# Reading mutations in a minibinder against a bacterial monooxygenase

The starting design is an 88-residue minibinder that rests its second and third helices against an antibiotic biosynthesis monooxygenase from Oceanospirillales. All structures and outcomes here are predictions, with no affinity measurements behind them.

Target sequence: MIKVIIERVVDNDLVGHYETFVKQTFQAVVQAPGFVGCEALKNLQQPNHRFIITQWDNVQSWQNWQHSETRQSLVANIQPMLLHEEKVVILSD

Starting design: HSPLYREVARKFARDAELGRQFLAFLREAPRMSPEVIDEWLTDKARKAGVDPEDLKRFYEENKEYFKRPEGVEAFGRLIERFAREAAQ

Backbone model:
Amino acid sequence: MIKVIIERVVDNDLVGHYETFVKQTFQAVVQAPGFVGCEALKNLQQPNHRFIITQWDNVQSWQNWQHSETRQSLVANIQPMLLHEEKVVILSD
Amino acid sequence: HSPLYREVARKFARDAELGRQFLAFLREAPRMSPEVIDEWLTDKARKAGVDPEDLKRFYEENKEYFKRPEGVEAFGRLIERFAREAAQ
């Protein structure tokens, strides 16, 4: 069982659109094989700093979702709303 | 390349972060919704000191060219050239 943490710094002027696409991504990911759960969090001191925490059965399940056309299409709308590249960390116990 | 094409490259060359954001946008734009594209262009035109309607026209005139990775790379090299010239 693994966790994937995505850290993003979102342009404040585009946050509403960002949140819309994150919601759509969450609606789609529940059907992905090996998906366990997700949550969207923000830094209370810097609210445009956003974190997505997902949990998966294994790394392959995450990679299959990461490279899926469904995810790629949704994330394409998100990437230009970021001030710089997102950071992705894959974690296991 | 048109005078608008070069002018947009010059404007986005003045701020390295805006330049990087624009290239990232151009790579993703073919997969983005039109509404998001319009709002992104409006926001970034304002930040780069470009008339939003000019930036939208730039995008519409060149979007087929940017569907190819070579097109985005060529524009990126022009931005880098103008950034170096401005730093001298």
């Amino acid at each position: 069982m693994i966790k994937v943490i995505i850290e993003r710094v979102v342009d404040n002027d585009l946050v509403g659109h960002y949140e819309t696409f994150v919601k759509q991504t969450f609606q789609a990911v529940v059907q992905a094989p090996g998906f366990v759960g997700c949550e969207a969090l923000k830094n209370l001191q810097q609210p445009n700093h956003r974190f997505i925490i997902t949990q998966w059965d294994n790394v392959q399940s995450w990679q299959n979702w990461q490279h899926s056309e469904t995810r790629q299409s949704l994330v394409a709308n998100i990437q230009p709303m970021l001030l710089h590249e997102e950071k992705v960390v894959i974690l296991s116990d | 390349h048109s005078p608008l094409y070069r002018e947009v490259a010059r404007k986005f060359a003045r701020d390295a972060e805006l330049g990087r954001q624009f290239l990232a946008f151009l790579r993703e734009a073919p997969r983005m919704s039109p509404e998001v594209i319009d709002e992104w262009l409006t926001d970034k035109a304002r930040k780069a000191g470009v008339d939003p309607e000019d930036l939208k026209r730039f995008y519409e005139e060149n979007k087929e060219y940017f569907k190819r990775p070579e097109g985005v790379e060529a524009f990126g090299r022009l931005i880098e050239r103008f950034a170096r010239e401005a730093a001298q």

Binder Phe25, Glu28, Met32 and Trp40 gather around target Pro80, while the binder's Ser33 backbone hydrogen-bonds to target Asn77. Along helix 3, binder Val36 meets target Phe21, and binder Glu39 meets target His17. The target's acidic Asp11 and Asp13 form salt bridges with binder lysines but also lie near the like-charged binder Asp43.

Mutations always refer to the binder. Each variant is compared with the current lead, the best design so far.

## p.Lys44Phe

The p.Lys44Phe variant ranks worse than the start. It gives up a salt bridge to target Asp11 and cannot be placed reliably, suggesting that the charge pair helps position the starting design.

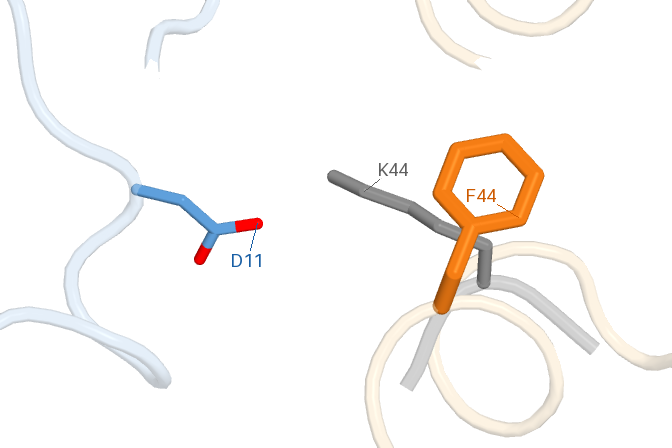
The p.Lys44Phe variant overlaid on the earlier pose, with the old side chain gray, the new one orange and target Asp11 blue. Each close-up shows one of several predicted models, with close polar atoms joined by dashes; only those that persist from model to model count as bonds in the text.

## p.Val36Tyr

With p.Val36Tyr, the design is predicted to bind more weakly. Valine sits against target Phe21, where the much larger tyrosine may not fit, though the variant's placement is uncertain.

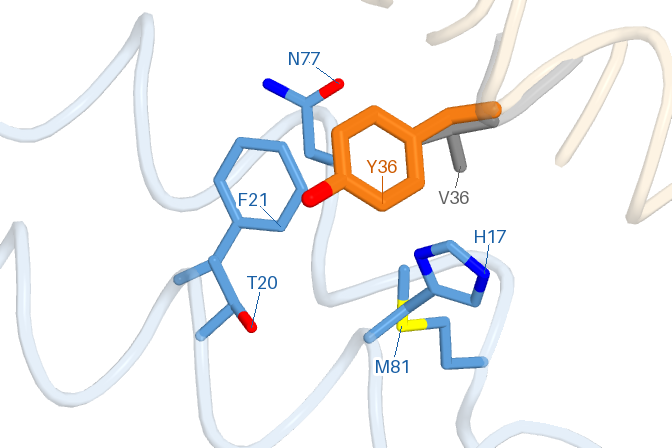
The p.Val36Tyr variant overlaid on the earlier pose, near target His17, Phe21 and Met81.

## p.Glu39Phe

The p.Glu39Phe variant comes out ahead in the prediction and becomes the current lead. Glutamate hydrogen-bonds to target His17, whereas phenylalanine lies against target Leu14, His17, Phe21 and Met81. Covering this largely hydrophobic patch probably outweighs the lost bond.

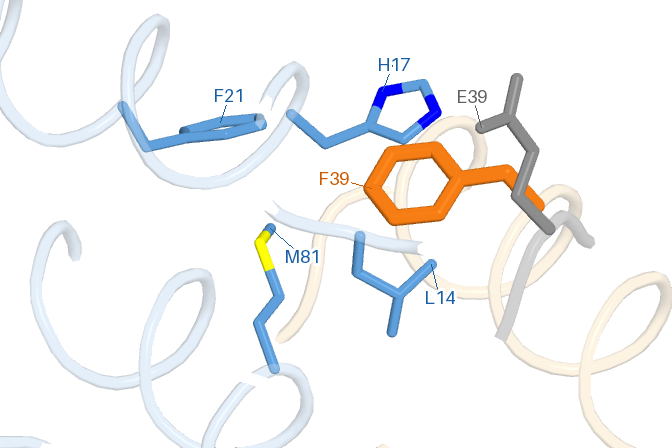
Mutation p.Glu39Phe among target Leu14, His17, Phe21 and Met81.

## p.Arg20Val and p.Arg31Gln

Together, p.Arg20Val and p.Arg31Gln rank far worse. In the lead, binder Arg20 hydrogen-bonds to the backbone of target Leu83, and binder Arg31 grazes the target helix around Gln72. The variant has no dependable placement, and either mutation could be responsible.

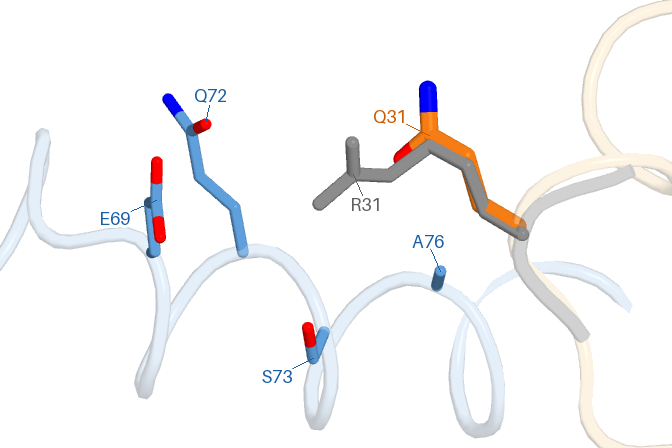
Mutation p.Arg31Gln beside target Glu69, Gln72, Ser73 and Ala76.

## p.Trp40Phe

By the score, p.Trp40Phe is far inferior. Tryptophan rests on target Pro80 and donates a hydrogen bond to its backbone. Phenylalanine lacks that donor, which may explain why this variant finds no clear binding position.

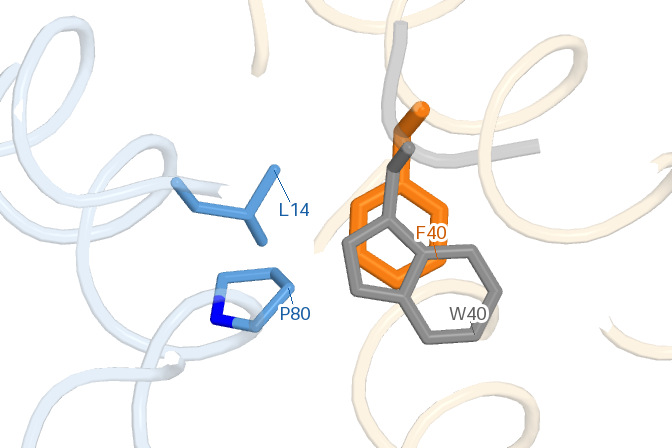
Mutation p.Trp40Phe with target Leu14 and Pro80.

## p.Arg31Thr, p.Phe39Leu and p.Trp40Ile

Combining p.Arg31Thr, p.Phe39Leu and p.Trp40Ile leaves the design far behind in the prediction. The arginine goes, along with the rings covering target Leu14, Phe21 and Pro80, and placement becomes unreliable. Smaller side chains may underfill this surface, but their effects cannot be separated.

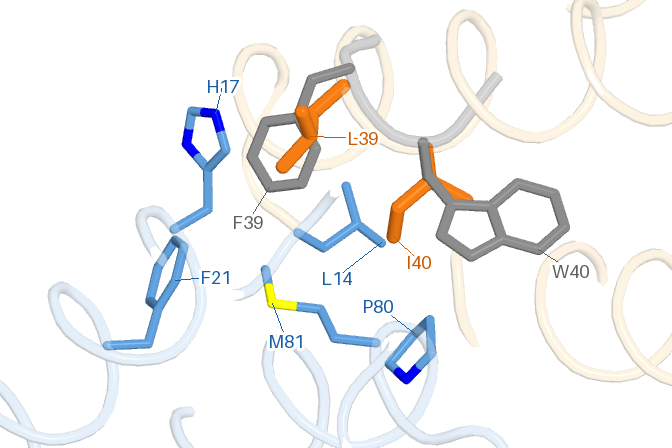
Mutations p.Phe39Leu and p.Trp40Ile with target Leu14, His17, Phe21, Pro80 and Met81.

## p.Asp43Leu

The p.Asp43Leu variant ranks worse. Leucine removes a negative charge near target Asp11 and Asp13 and contacts target Asp13 and Leu14. Losses elsewhere may offset that relief, including binder Arg20's hydrogen bond and binder Phe39's contact with target Phe21.

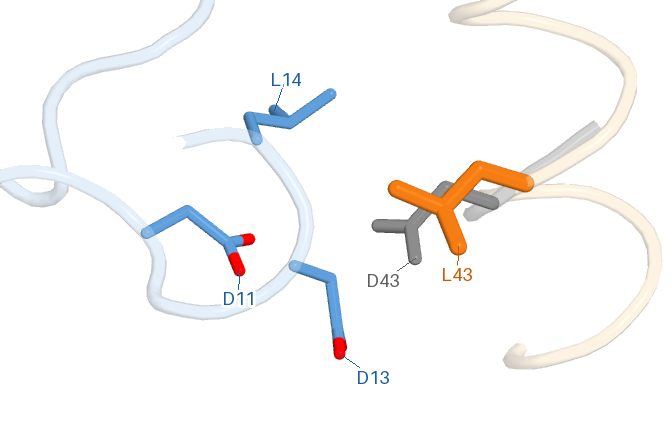
Mutation p.Asp43Leu beside target Asp11, Asp13 and Leu14.

## p.Arg31Glu

With p.Arg31Glu alone, the design is predicted to bind far more weakly. Although the lead's arginine only brushes the target, reversing its charge leaves no trustworthy pose. Repulsion from target Glu69 is a plausible cause.

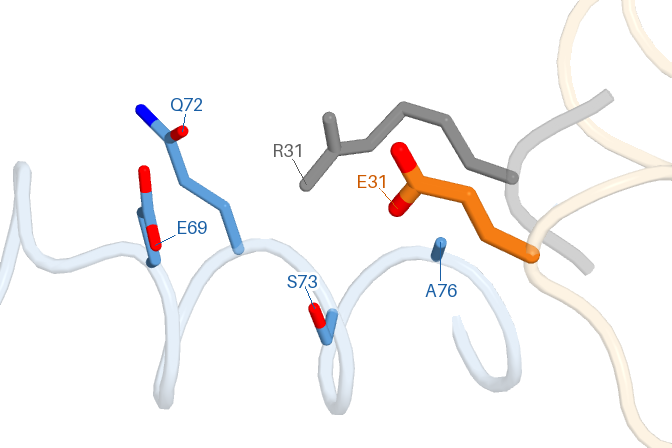
Mutation p.Arg31Glu near target Glu69, Gln72, Ser73 and Ala76.

## p.Glu17Ile, p.Trp40Phe and p.Asp43His

The variant carrying p.Glu17Ile, p.Trp40Phe and p.Asp43His is far superior by the score, and all three mutations carry forward. Isoleucine settles against target Leu83, which glutamate scarcely reaches. Phenylalanine loses tryptophan's hydrogen bond but touches target Met81 as well as Pro80. Histidine keeps contact with target Leu14 without aspartate's negative charge. Binder Gln21 also gains hydrogen bonds to target Asp11 and the Leu82 backbone.

No single mutation can take the credit. Since p.Trp40Phe alone ranks far worse, its effect appears to depend on the accompanying changes.

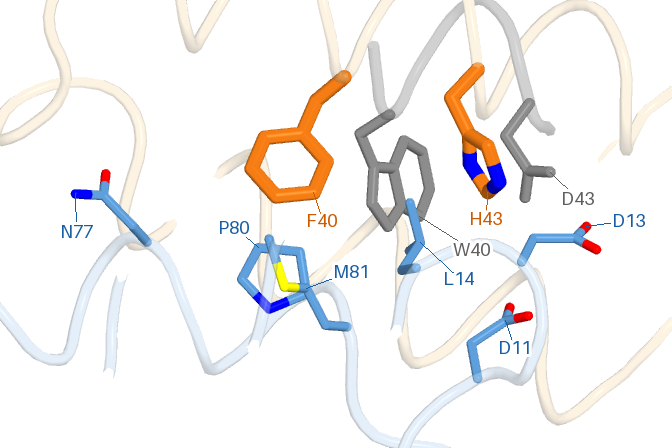
Mutations p.Asp43His and p.Trp40Phe with target Asp11, Asp13, Leu14, Pro80 and Met81.

## p.Glu28Asn

The p.Glu28Asn variant is predicted to bind more tightly and takes over as the current lead. Both side chains contact target Ala76 and Gln79, so the contacts do not explain the gain.

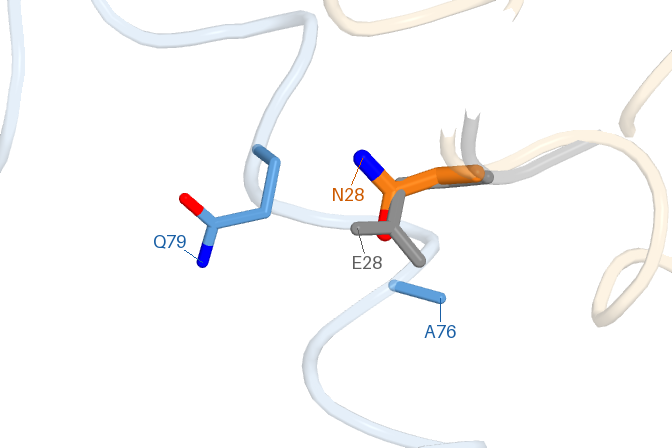
Mutation p.Glu28Asn beside target Ala76 and Gln79.

## p.Gln21Met, p.Arg31Tyr and p.Phe40Val

Making p.Gln21Met, p.Arg31Tyr and p.Phe40Val together ranks far worse. In the current lead, binder Arg31 forms a salt bridge with target Glu69 and a hydrogen bond with target Gln72. The variant removes that arginine, the polar amide of binder Gln21 and a ring against target Pro80. Any of these losses could account for its uncertain placement.

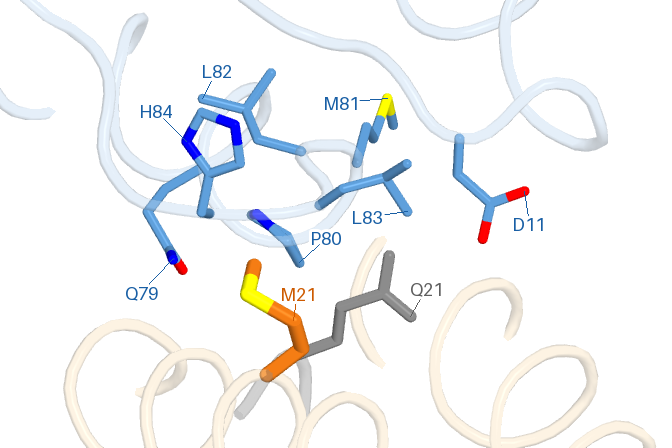
Mutation p.Gln21Met near target Asp11 and the stretch from Gln79 to His84.

## p.Gln21Tyr

The prediction puts p.Gln21Tyr far behind. Tyrosine contacts target Asp11, Leu82 and Leu83 but reproduces neither glutamine's hydrogen bonds nor its contact with target Pro80. Bulk appears to be a poor substitute for a well-placed amide.

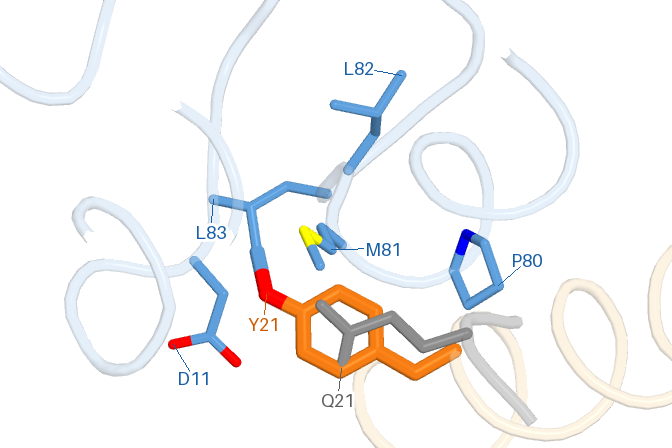
Mutation p.Gln21Tyr with target Asp11, Pro80, Leu82 and Leu83.

## p.Asn28Tyr

The p.Asn28Tyr variant ranks about level with the current lead, so asparagine stays. Tyrosine meets the same target residues, Ala76 and Gln79, suggesting that there is room for a ring but little reward for one.

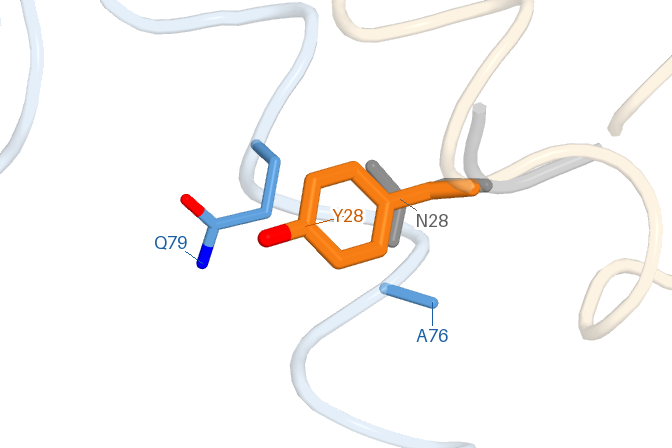
Mutation p.Asn28Tyr beside target Ala76 and Gln79.

## p.Ile17Trp, p.Asn28Leu and p.Arg31Tyr

With p.Ile17Trp, p.Asn28Leu and p.Arg31Tyr, the design is far inferior by the score. No convincing pose emerges. Losing the salt bridge to target Glu69 may contribute, as may crowding at target Leu83 or altered packing at target Ala76 and Gln79.

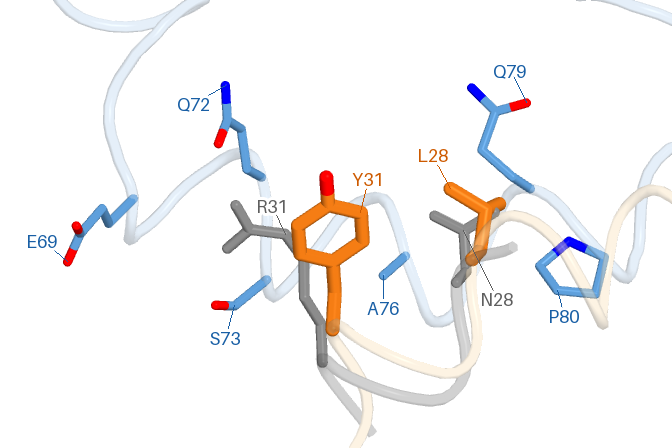
Mutations p.Arg31Tyr and p.Asn28Leu with target Glu69, Gln72, Ala76 and Gln79.

## p.Phe40Tyr

The prediction is essentially unchanged by p.Phe40Tyr, and phenylalanine stays. Tyrosine hydrogen-bonds to the backbone of target Pro80 but gives up phenylalanine's contacts with target Asn77 and Met81. Binder Lys44 meanwhile loses its own bond to that backbone, so gains and losses may cancel.

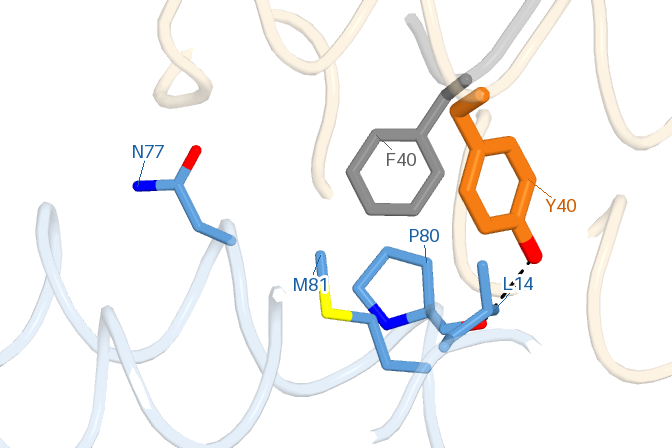
Mutation p.Phe40Tyr among target Leu14, Asn77, Pro80 and Met81.

## p.Arg31Trp, p.Phe40Tyr and p.His43Gln

The combination of p.Arg31Trp, p.Phe40Tyr and p.His43Gln is predicted to bind far more weakly. Tryptophan only skims the target, losing arginine's bonds to target Glu69 and Gln72, and glutamine loses histidine's contact with target Leu14. Because p.Phe40Tyr alone is neutral, the other two mutations are the likelier causes.

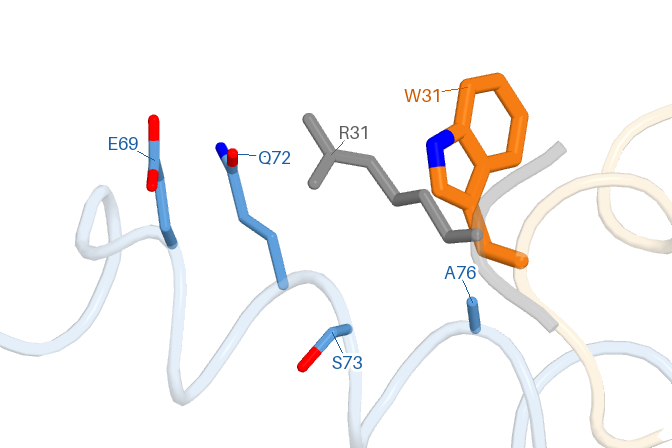
Mutation p.Arg31Trp near target Glu69, Gln72, Ser73 and Ala76.

## p.Ala24Ile

The p.Ala24Ile variant ranks far worse. Both residues touch target Gln79, but contacts shift elsewhere. The binder's loop gains some around target Asn77, while binder Ile17 leaves target Leu83 and binder Phe40 leaves target Met81. The larger, branched side chain may tilt the binder.

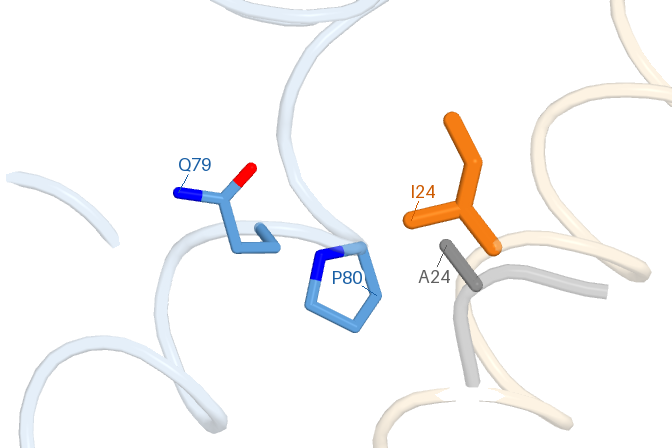
Mutation p.Ala24Ile beside target Gln79 and Pro80.

## p.Lys44Phe and p.Asp51Ser

Paired, p.Lys44Phe and p.Asp51Ser come out ahead in the prediction, and both are kept. Phenylalanine lies against target Pro80, replacing lysine's hydrogen bond to its backbone. Binder Val36 gains contacts with target Phe21 and Asn77, and binder Gln21 moves its backbone bond from target Leu82 to Pro80.

Unlike in the starting design, the lysine being replaced has no salt bridge to target Asp11, which may make it cheaper to lose. Binder position 51 makes no lasting target contact before or after, but its contribution cannot be excluded.

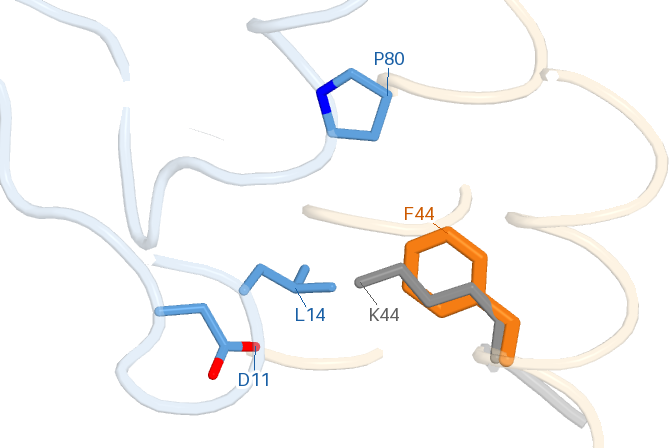
Mutation p.Lys44Phe with target Asp11, Leu14 and Pro80.

## The resulting design

This last variant is the best overall, ranking far better than the start with a confidently predicted interface. It carries p.Glu17Ile, p.Glu28Asn, p.Glu39Phe, p.Trp40Phe, p.Asp43His, p.Lys44Phe and p.Asp51Ser.

Final sequence: HSPLYREVARKFARDAILGRQFLAFLRNAPRMSPEVIDFFLTHFARKAGVSPEDLKRFYEENKEYFKRPEGVEAFGRLIERFAREAAQ

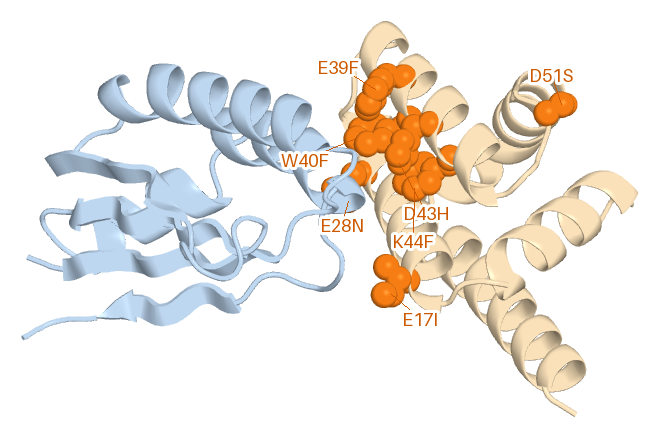
The final complex, with the target pale blue, the binder pale orange and side chains that differ from the start as orange spheres.

## What this target wants from a binder

The predictions favor a hydrophobic center, with binder Phe25, Met32, Phe40 and Phe44 around target Pro80. Binder Phe39 and His43 extend this surface over target Leu14, and binder Ile17 covers target Leu83. Tyrosine is tolerated at binder positions 28 and 40, and asparagine is preferred to glutamate at 28.

Around that center, they favor specific polar partners: binder Gln21 for target Asp11 and the nearby backbone, binder Arg31 for target Glu69 and Gln72, and the untested binder Lys47 opposite target Asp13.

They argue against replacing binder Arg31 or Gln21, since every variant that does so ranks far worse, and against added bulk at binder Ala24 or Val36. Leucine at binder position 43 is also disfavored. Choices at binder positions 40 and 44 need judging in context, because the same mutation can fall behind in one design and belong to a better one later.